The starting design was an 83-residue minibinder of two helices, modelled against a response regulator transcription factor from Micromonospora. All structures and changes in binding described here were predicted, not measured.

Target: EWEQVRQAHAELRGLLRRIDDPELRDRLDAVADRLVGAVNRPEGGATVPSTLSPRETDVLACVALGCTNADVADQLGLRPETVKSYLRSAMRKLGAHTRLEVVVAARRAGLLP

Starting design: SDEAEKRFEEELDRIFQEFMSSILGLLLSLIPATKEYLSLINAGADPKKAAKKANAAVDVVEAKFAEAVAERERLVAEAERRH

Folding the sequences together gives this model.
């Protein structure tokens, strides 16, 4: 489906160049960009798979600040087991084996500040 | 357990795949709407009326996008509660 998204986006952009009404053209371009961004980010710019979910990103942001899993669970309204699941998933996606490694890898990929 | 973790990850993947399919459908729907606009302009139709119709199609896409985002969030929250 990624290829289909890219093809549809490219076809649409070609059509948009033919629109003389700048407000309509800009609006169409903006909504298309938002749709593509919802499913394509950040695959185009990262050296690692760009498949971190919003929840995984939220968990890593807290871990980067020194939160324990219990702290993360309390802050995000999750069960501790669910926090562990997101952390393990993020570690697997980023090829990291420790909490420190996953934070470093996420920063290198531009997924955390 | 490892089986519970696998089921959770598979459910999250399924939720994302349905979301991506919905987004693709919305993106694809903009193509015929844009082609219709260009066809109307080329045929000499009123530019304001043609633009109004195209903007209405964008309104529908934006509303459905918001609905798709909300539905994905609802499904993720439910999967989290089960896990």
């Amino acid at each position: 489906e990624w290829e289909q998204v890219r093809q549809a986006h490219a076809e649409l952009r070609g059509l948009l160049r033919r629109i003389d009404d700048p407000e309509l053209r800009d609006r169409l371009d903006a909504v298309a960009d938002r749709l593509v961004g919802a499913v394509n980010r950040p695959e185009g710019g990262a050296t690692v798979p760009s498949t971190l979910s919003p929840r995984e990103t939220d968990v890593l942001a807290c871990v980067a600040l020194g939160c324990t899993n219990a702290d993360v669970a309390d802050q995000l309204g999750l069960r501790p087991e669910t926090v562990k699941s997101y952390l393990r998933s993020a570690m697997r996606k980023l090829g990291a084996h420790t909490r420190l490694e996953v934070v470093v890898a996420a920063r290198r990929a531009g997924l955390l500040p | 357990s490892d089986e519970a973790e696998k089921r959770f990850e598979e459910e999250l993947d399924r939720i994302f795949q349905e979301f991506m399919s919905s987004i693709l459908g919305l993106l694809l729907s903009l193509i015929p709407a844009t082609k219709e606009y260009l066809s109307l302009i080329n045929a000499g139709a009123d530019p304001k009326k043609a633009a109004k119709k195209a903007n209405a199609a964008v309104d529908v896409v934006e509303a459905k996008f918001a609905e798709a985002v909300a539905e994905r969030e609802r499904l993720v929250a439910e999967a989290e509660r089960r896990h």

The binder's first helix laid a hydrophobic stripe, from Phe16 to Leu38, along a helical target surface that included Val5, Ala8, Leu12, Leu15, Leu35 and Val39. Its second helix added Ala54, Val58 and Phe65, while Asp59 and Glu62 paired with target Arg27. The binder's two ends lay near target Ser85 and Tyr86. Below, residues belong to the binder unless assigned to the target.

## Candidate 1

Glu5Gln/Thr34Ala was predicted to be harmless but no improvement, so the starting design remained the running best. Gln5 kept a hydrogen bond to target Ser85, and Asp2 took over the salt bridge to target Arg88, perhaps compensating. Ala34 still touched target Leu15.

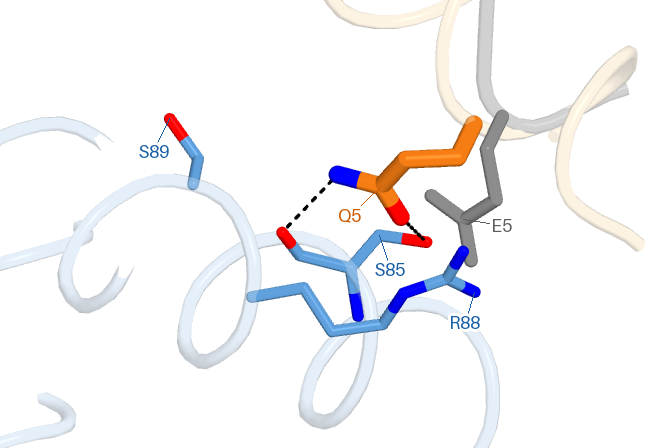
Glu5Gln with target Ser85, Arg88 and Ser89; close-ups show the old side chain in gray, the new in orange and target residues in blue. These views use one predicted model apiece and draw its polar contacts as dashes; the text counts only contacts that most of the models share.

## Candidate 2

Ser21Ala/Leu26Val came out level in the prediction and was not kept. Ser21 had only grazed target Glu1, leaving little to lose, and the shorter Val26 still reached target Leu35.

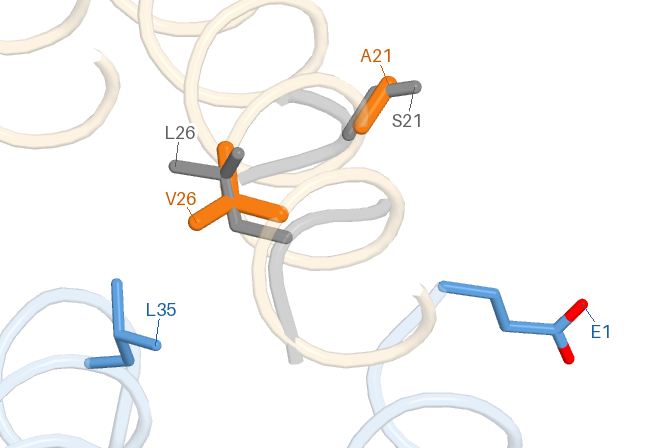
Ser21Ala/Leu26Val with target Glu1 and Leu35.

## Candidate 3

Leu27Glu/Asp59Trp came out ahead in the prediction and became the running best. Glu27 gave up target Val5 and Ala32 but hydrogen-bonded to target His9. Trp59 lost the salt bridge to target Arg27 and merely brushed it. The new hydrogen bond may have helped, though neither replacement was tested alone.

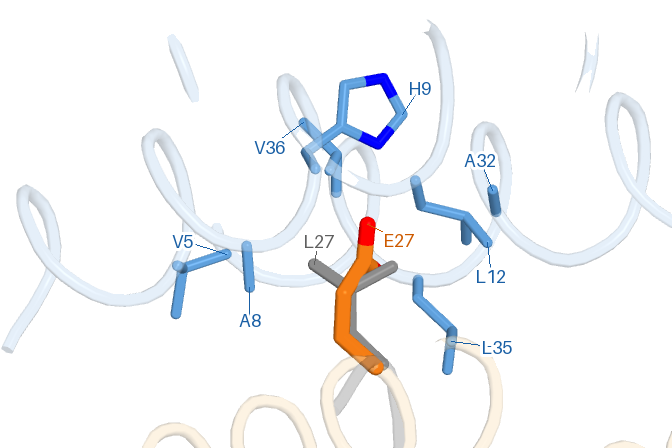
Leu27Glu with target Val5, Ala8, His9, Ala32 and Leu35.

## Candidate 4

Val61Leu/Phe65Met was predicted to be harmful and was dropped. Leu61 settled against target Leu35, but Met65 lost the phenylalanine's contact with target Ala38, and Val58 left target Val31. A flexible methionine may cover this patch less well than a ring.

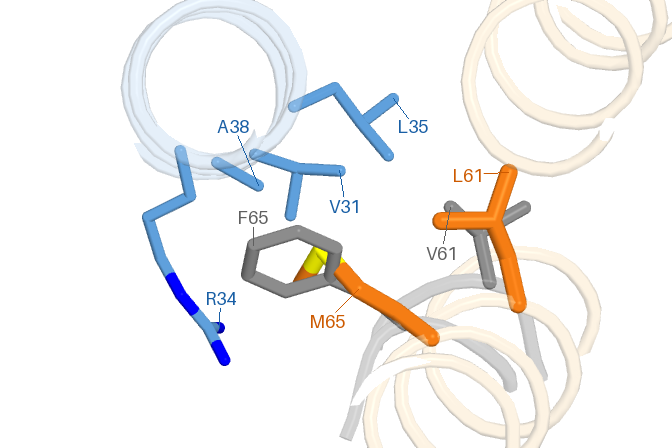
Val61Leu/Phe65Met with target Val31, Arg34, Leu35 and Ala38.

## Candidate 5

With Glu9Trp/Trp59Glu the prediction hardly moved, and the running best stood. Trp9 traded a salt bridge to target Arg92 for packing against target Leu87 and Met91. Glu59 restored the bridge to target Arg27, while Phe8 lost its contacts. Gains and losses may have cancelled.

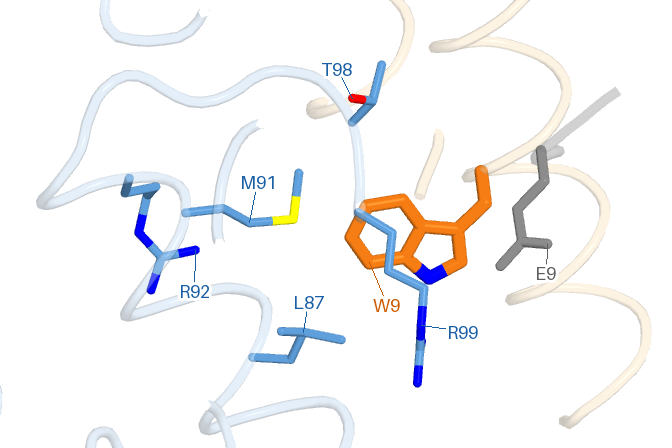
Glu9Trp with target Leu87, Met91 and Arg92.

## Candidate 6

Leu28Trp/Ile31Arg fell behind in the prediction and was set aside. Despite its bulk, Trp28 touched only target Ala8, as leucine had. Arg31 hydrogen-bonded to that alanine's backbone but lost contact with target Glu11 instead of pairing with it. A charge may fit poorly beside target Leu12.

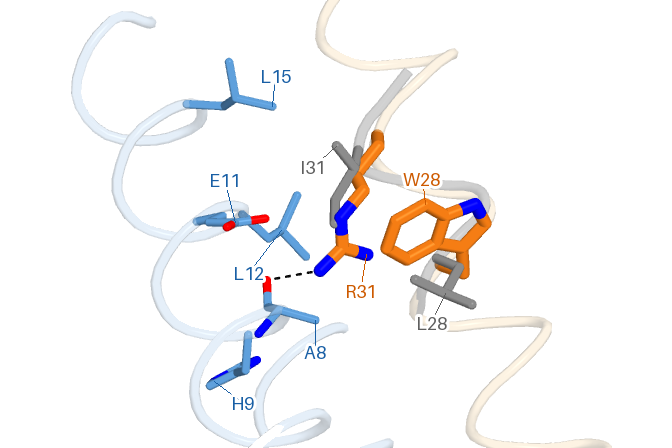
Leu28Trp/Ile31Arg with target Ala8, Glu11 and Leu12.

## Candidate 7

Ala54Tyr/Glu80Arg was predicted to be helpful and was carried forward. Where alanine had met only target Leu24, Tyr54 also reached target Ile19 and Leu28, plausibly filling spare hydrophobic space. Arg80 lost the glutamate's links to target Arg55, Leu78 and Tyr86, and just skimmed target His97. The binder shifted, bringing Ile31 onto target Leu15 and releasing Phe8, so the gain could not be assigned to one side chain.

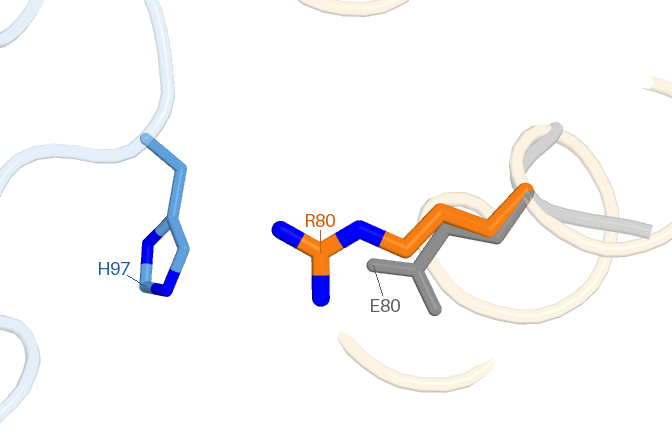
Glu80Arg with target His97, the old binder overlaid on the new pose.

## Candidate 8

Glu27Asp/Thr34Glu came out far behind in the prediction and was discarded. The binder could not be placed reliably, so no new contacts could be read. Aspartate may be too short to keep Glu27's hydrogen bonds to target His9, and Glu34 put a charge where threonine had rested on target Leu15.

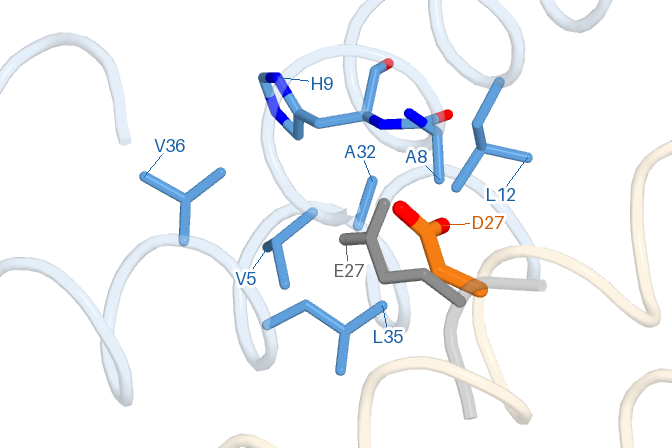
Glu27Asp with target Ala8, His9 and Leu35.

## Candidate 9

Glu62Leu/Phe65Trp was predicted to be very harmful and was not kept. Leu62 still touched target Val31 but could not replace the salt bridges to target Arg27 and Arg34. Trp65 retained the ring's packing and added a hydrogen bond to the backbone of target Arg34. Lost charge pairing seemed the likelier cause, though the larger ring may have contributed.

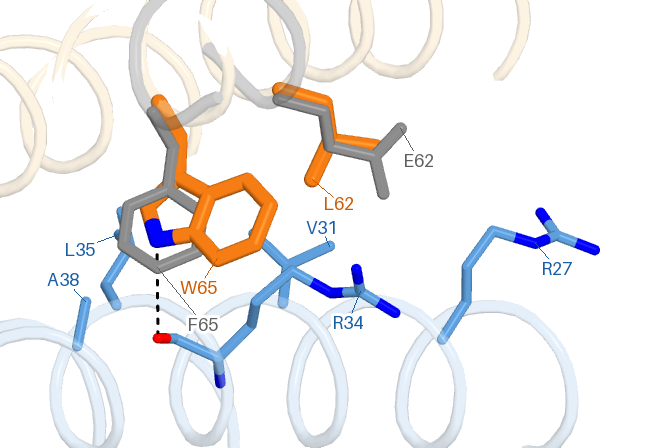
Glu62Leu/Phe65Trp with target Arg27, Val31, Arg34, Leu35 and Ala38.

## Candidate 10

The prediction put Leu24His/Leu38Lys far behind the running best, which stayed. No dependable bound arrangement emerged. Leu24 had lain against target Gln4 and Val5, and Leu38 against target Leu15, Arg18 and Ile19. Polar replacements probably disrupted that packing, and target Arg18 may also have repelled the lysine.

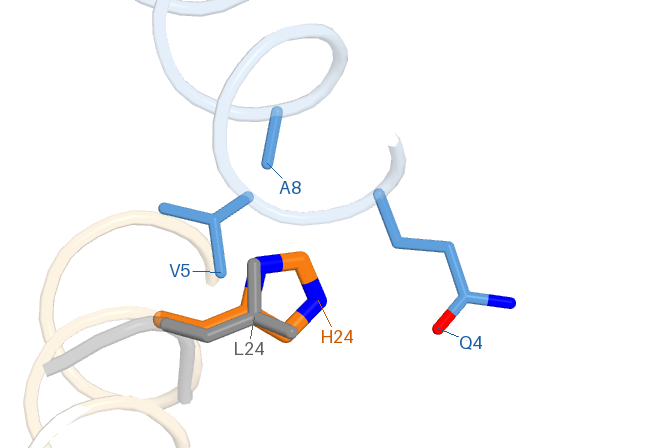
Leu24His with target Gln4, Val5 and Ala8.

## Candidate 11

Ile31Val/Tyr54Asn was predicted to be strongly harmful and was dropped. Val31 no longer reached target Leu12 or Leu15, and Asn54 lost target Ile19 and Leu28. Both smaller side chains withdrew from hydrophobic surface, suggesting that nonpolar reach mattered at one or both positions.

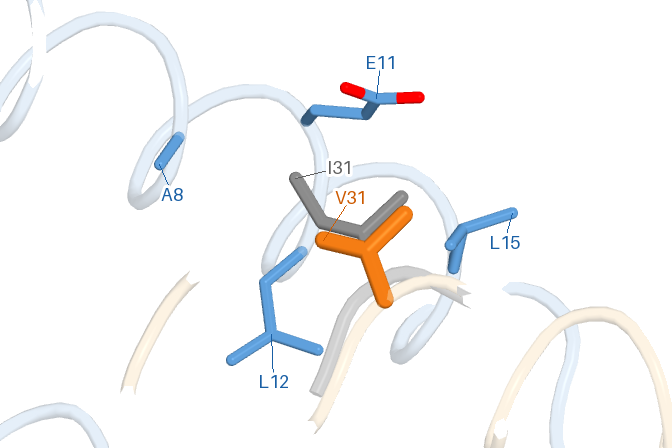
Ile31Val with target Glu11, Leu12 and Leu15, the old binder overlaid on the new pose.

## Candidate 12

Asn42Asp/Ala51Asn made no real difference to the prediction and was not adopted. From positions with little previous contact, Asp42 formed a salt bridge to target Arg18 and Asn51 a hydrogen bond to target Asp21. Such bonds at an interface's edge may earn little because water competes for them.

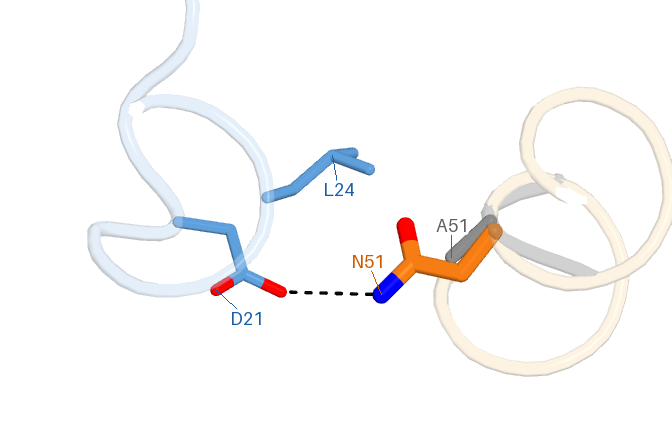
Ala51Asn with target Asp21 and Leu24, the old binder overlaid on the new pose.

## Candidate 13

Met20Lys/Asn42Tyr came out behind in the prediction, leaving the running best in place. Lys20 kept target Val39 but lost target Glu1, and Phe16 slipped off that same valine. Tyr42, like the asparagine, made no lasting contact. The charge at position 20 may have unsettled the hydrophobic stripe.

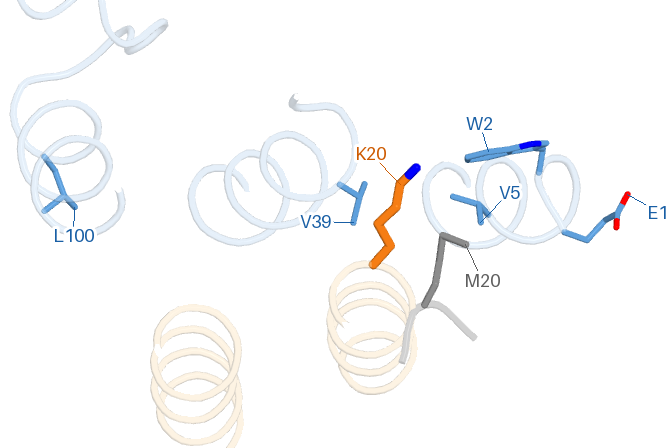
Met20Lys with target Glu1, Trp2, Val5 and Val39.

## Candidate 14

Glu9Tyr/Asp13Ser was predicted to be harmful and was set aside. Ser13 lost the aspartate's hydrogen bond to target Thr98, and Tyr9 found no partner where glutamate had grazed target Arg99. Losing that bond, or the negative charge, may have been the cost.

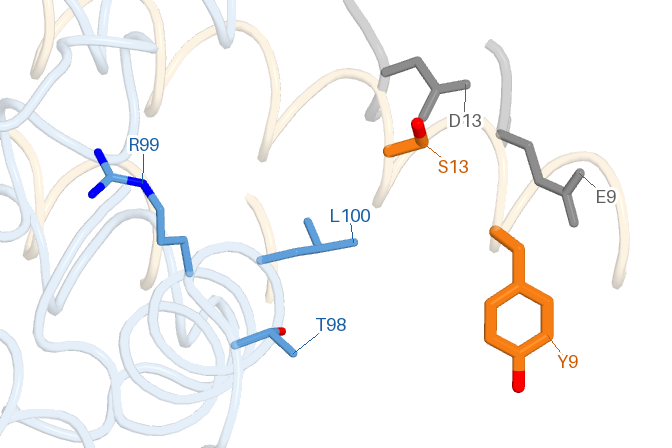
Glu9Tyr/Asp13Ser with target Thr98, Arg99 and Leu100.

## Candidate 15

Glu5Gln/Arg72Tyr appeared harmless in the prediction, without displacing the running best. Position 5 lost its salt bridge to target Lys84, and position 72 its bridge to target Glu101. Either these were dispensable, or new packing by Phe19 and Met20 made up for them.

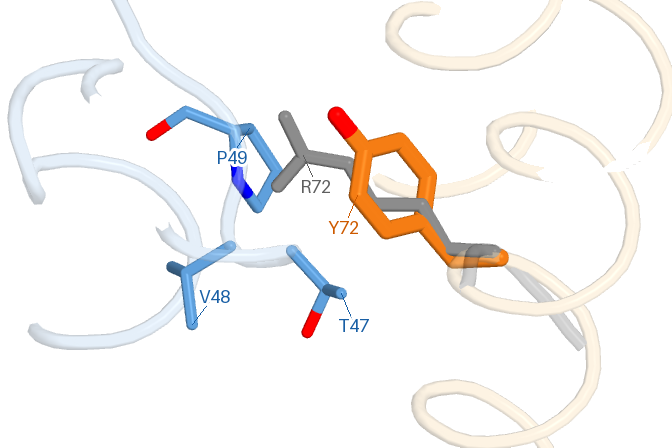
Arg72Tyr with target Thr47, Val48 and Pro49, the old binder overlaid on the new pose.

## Candidate 16

Ile23Val/Leu26Val was predicted to be neutral and was not carried forward. Val23 lost target Leu35 but held target Val39. Val26 still covered that leucine, which may explain why the trimming was tolerated.

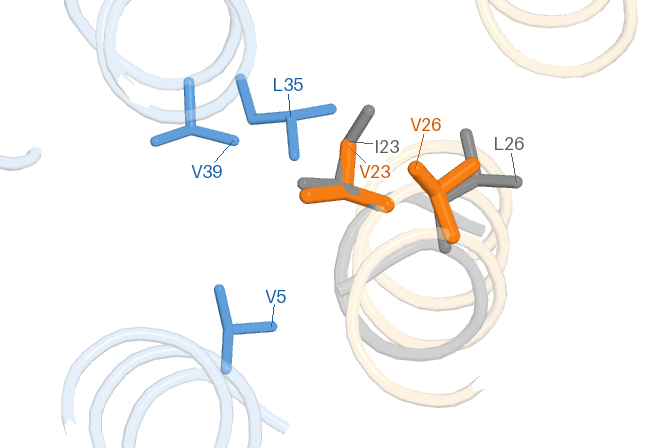
Ile23Val/Leu26Val with target Val5, Leu35 and Val39, the old binder overlaid on the new pose.

## Candidate 17

Glu27Leu/Pro32Lys came out ahead in the prediction and became the running best. The restored Leu27 exchanged hydrogen bonds to target His9 for packing against target Val5, Ala8 and Val36, keeping target Leu35. The binder shifted, and Phe16 gained target Thr51. Neither residue at position 32 held a contact, but removing a proline may have relieved strain in the helix. Since the opposite replacement at 27 had also accompanied a gain, leucine alone could not be credited.

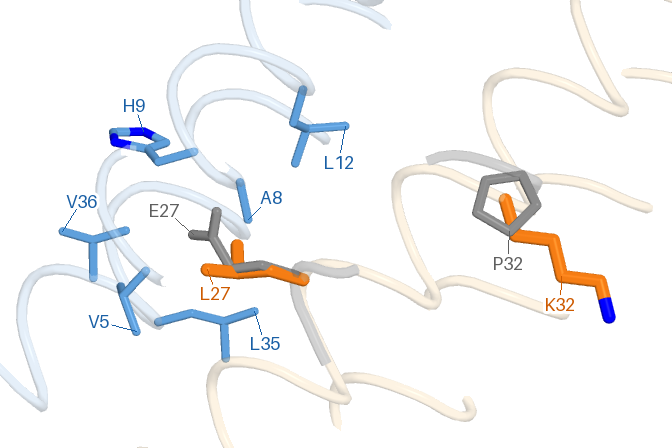
Glu27Leu/Pro32Lys with target Val5, Ala8, His9, Leu35 and Val36, the old binder overlaid on the new pose.

## Candidate 18

Asp2Asn/Glu3Val finished level in the prediction and was not kept. Asn2 lost a faint touch on target Gly77, Val3 lost a salt bridge to target Arg79, and the binder moved. These contacts at its tip apparently mattered little.

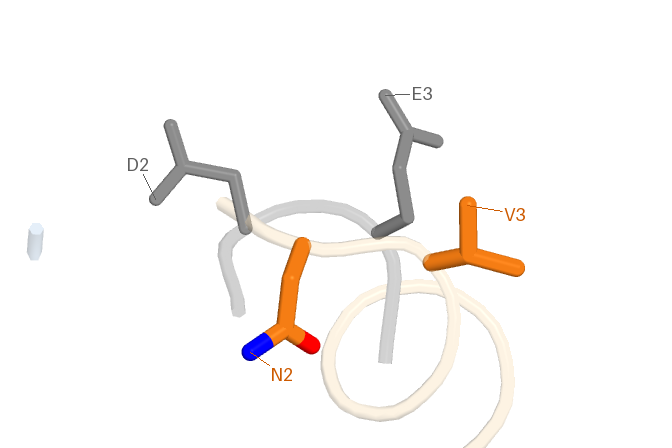
Asp2Asn/Glu3Val, the old binder overlaid on the new pose, with no target residue near enough to draw.

## The resulting design

The best design overall was candidate 17, which came out far ahead of the start in the prediction, with a confidently modelled interface. Its net replacements were Pro32Lys/Ala54Tyr/Asp59Trp/Glu80Arg.

Final design: SDEAEKRFEEELDRIFQEFMSSILGLLLSLIKATKEYLSLINAGADPKKAAKKYNAAVWVVEAKFAEAVAERERLVAEARRRH

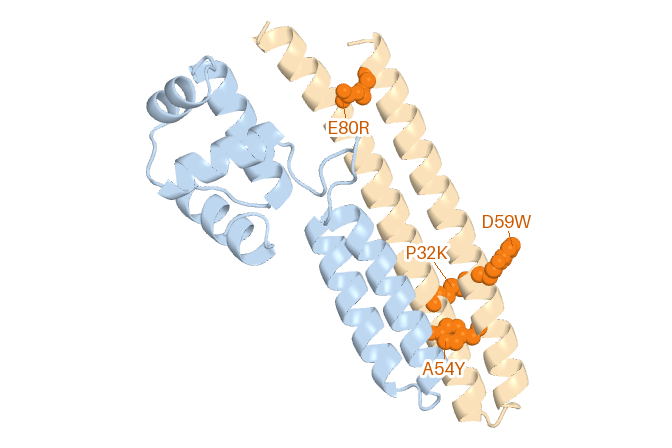
The final complex, with the target in pale blue, the binder in pale orange and side chains that differ from the start as orange spheres.

## What the target wants

The predictions favored a continuous hydrophobic face on the first helix. Phe16, Phe19, Met20 and Ile23 surrounded target Val39, Leu24 and Leu27 met target Val5, and Ile31 and Leu38 covered the stretch from target Leu12 to Ile19. Valine was tolerated at 23 and 26, and position 27 accepted leucine or glutamate. The best design had no proline at 32.

On the second helix, they favored a large aromatic residue at 54 against target Ile19, Leu24 and Leu28, glutamate at 62 between target Arg27 and Arg34, and phenylalanine at 65. Near the edge, Glu9 and Asp13 ended up paired with target Arg55 and Lys93, and removing both acids was unfavorable, whereas several other outlying salt bridges came and went with little effect.

Because replacements came in pairs, these preferences remain inferences. The predictions argued against polar or charged residues at 20, 24, 31 and 38, shrinking 31 and 54 together, combining Asp27 with Glu34, and giving up the acid at 62.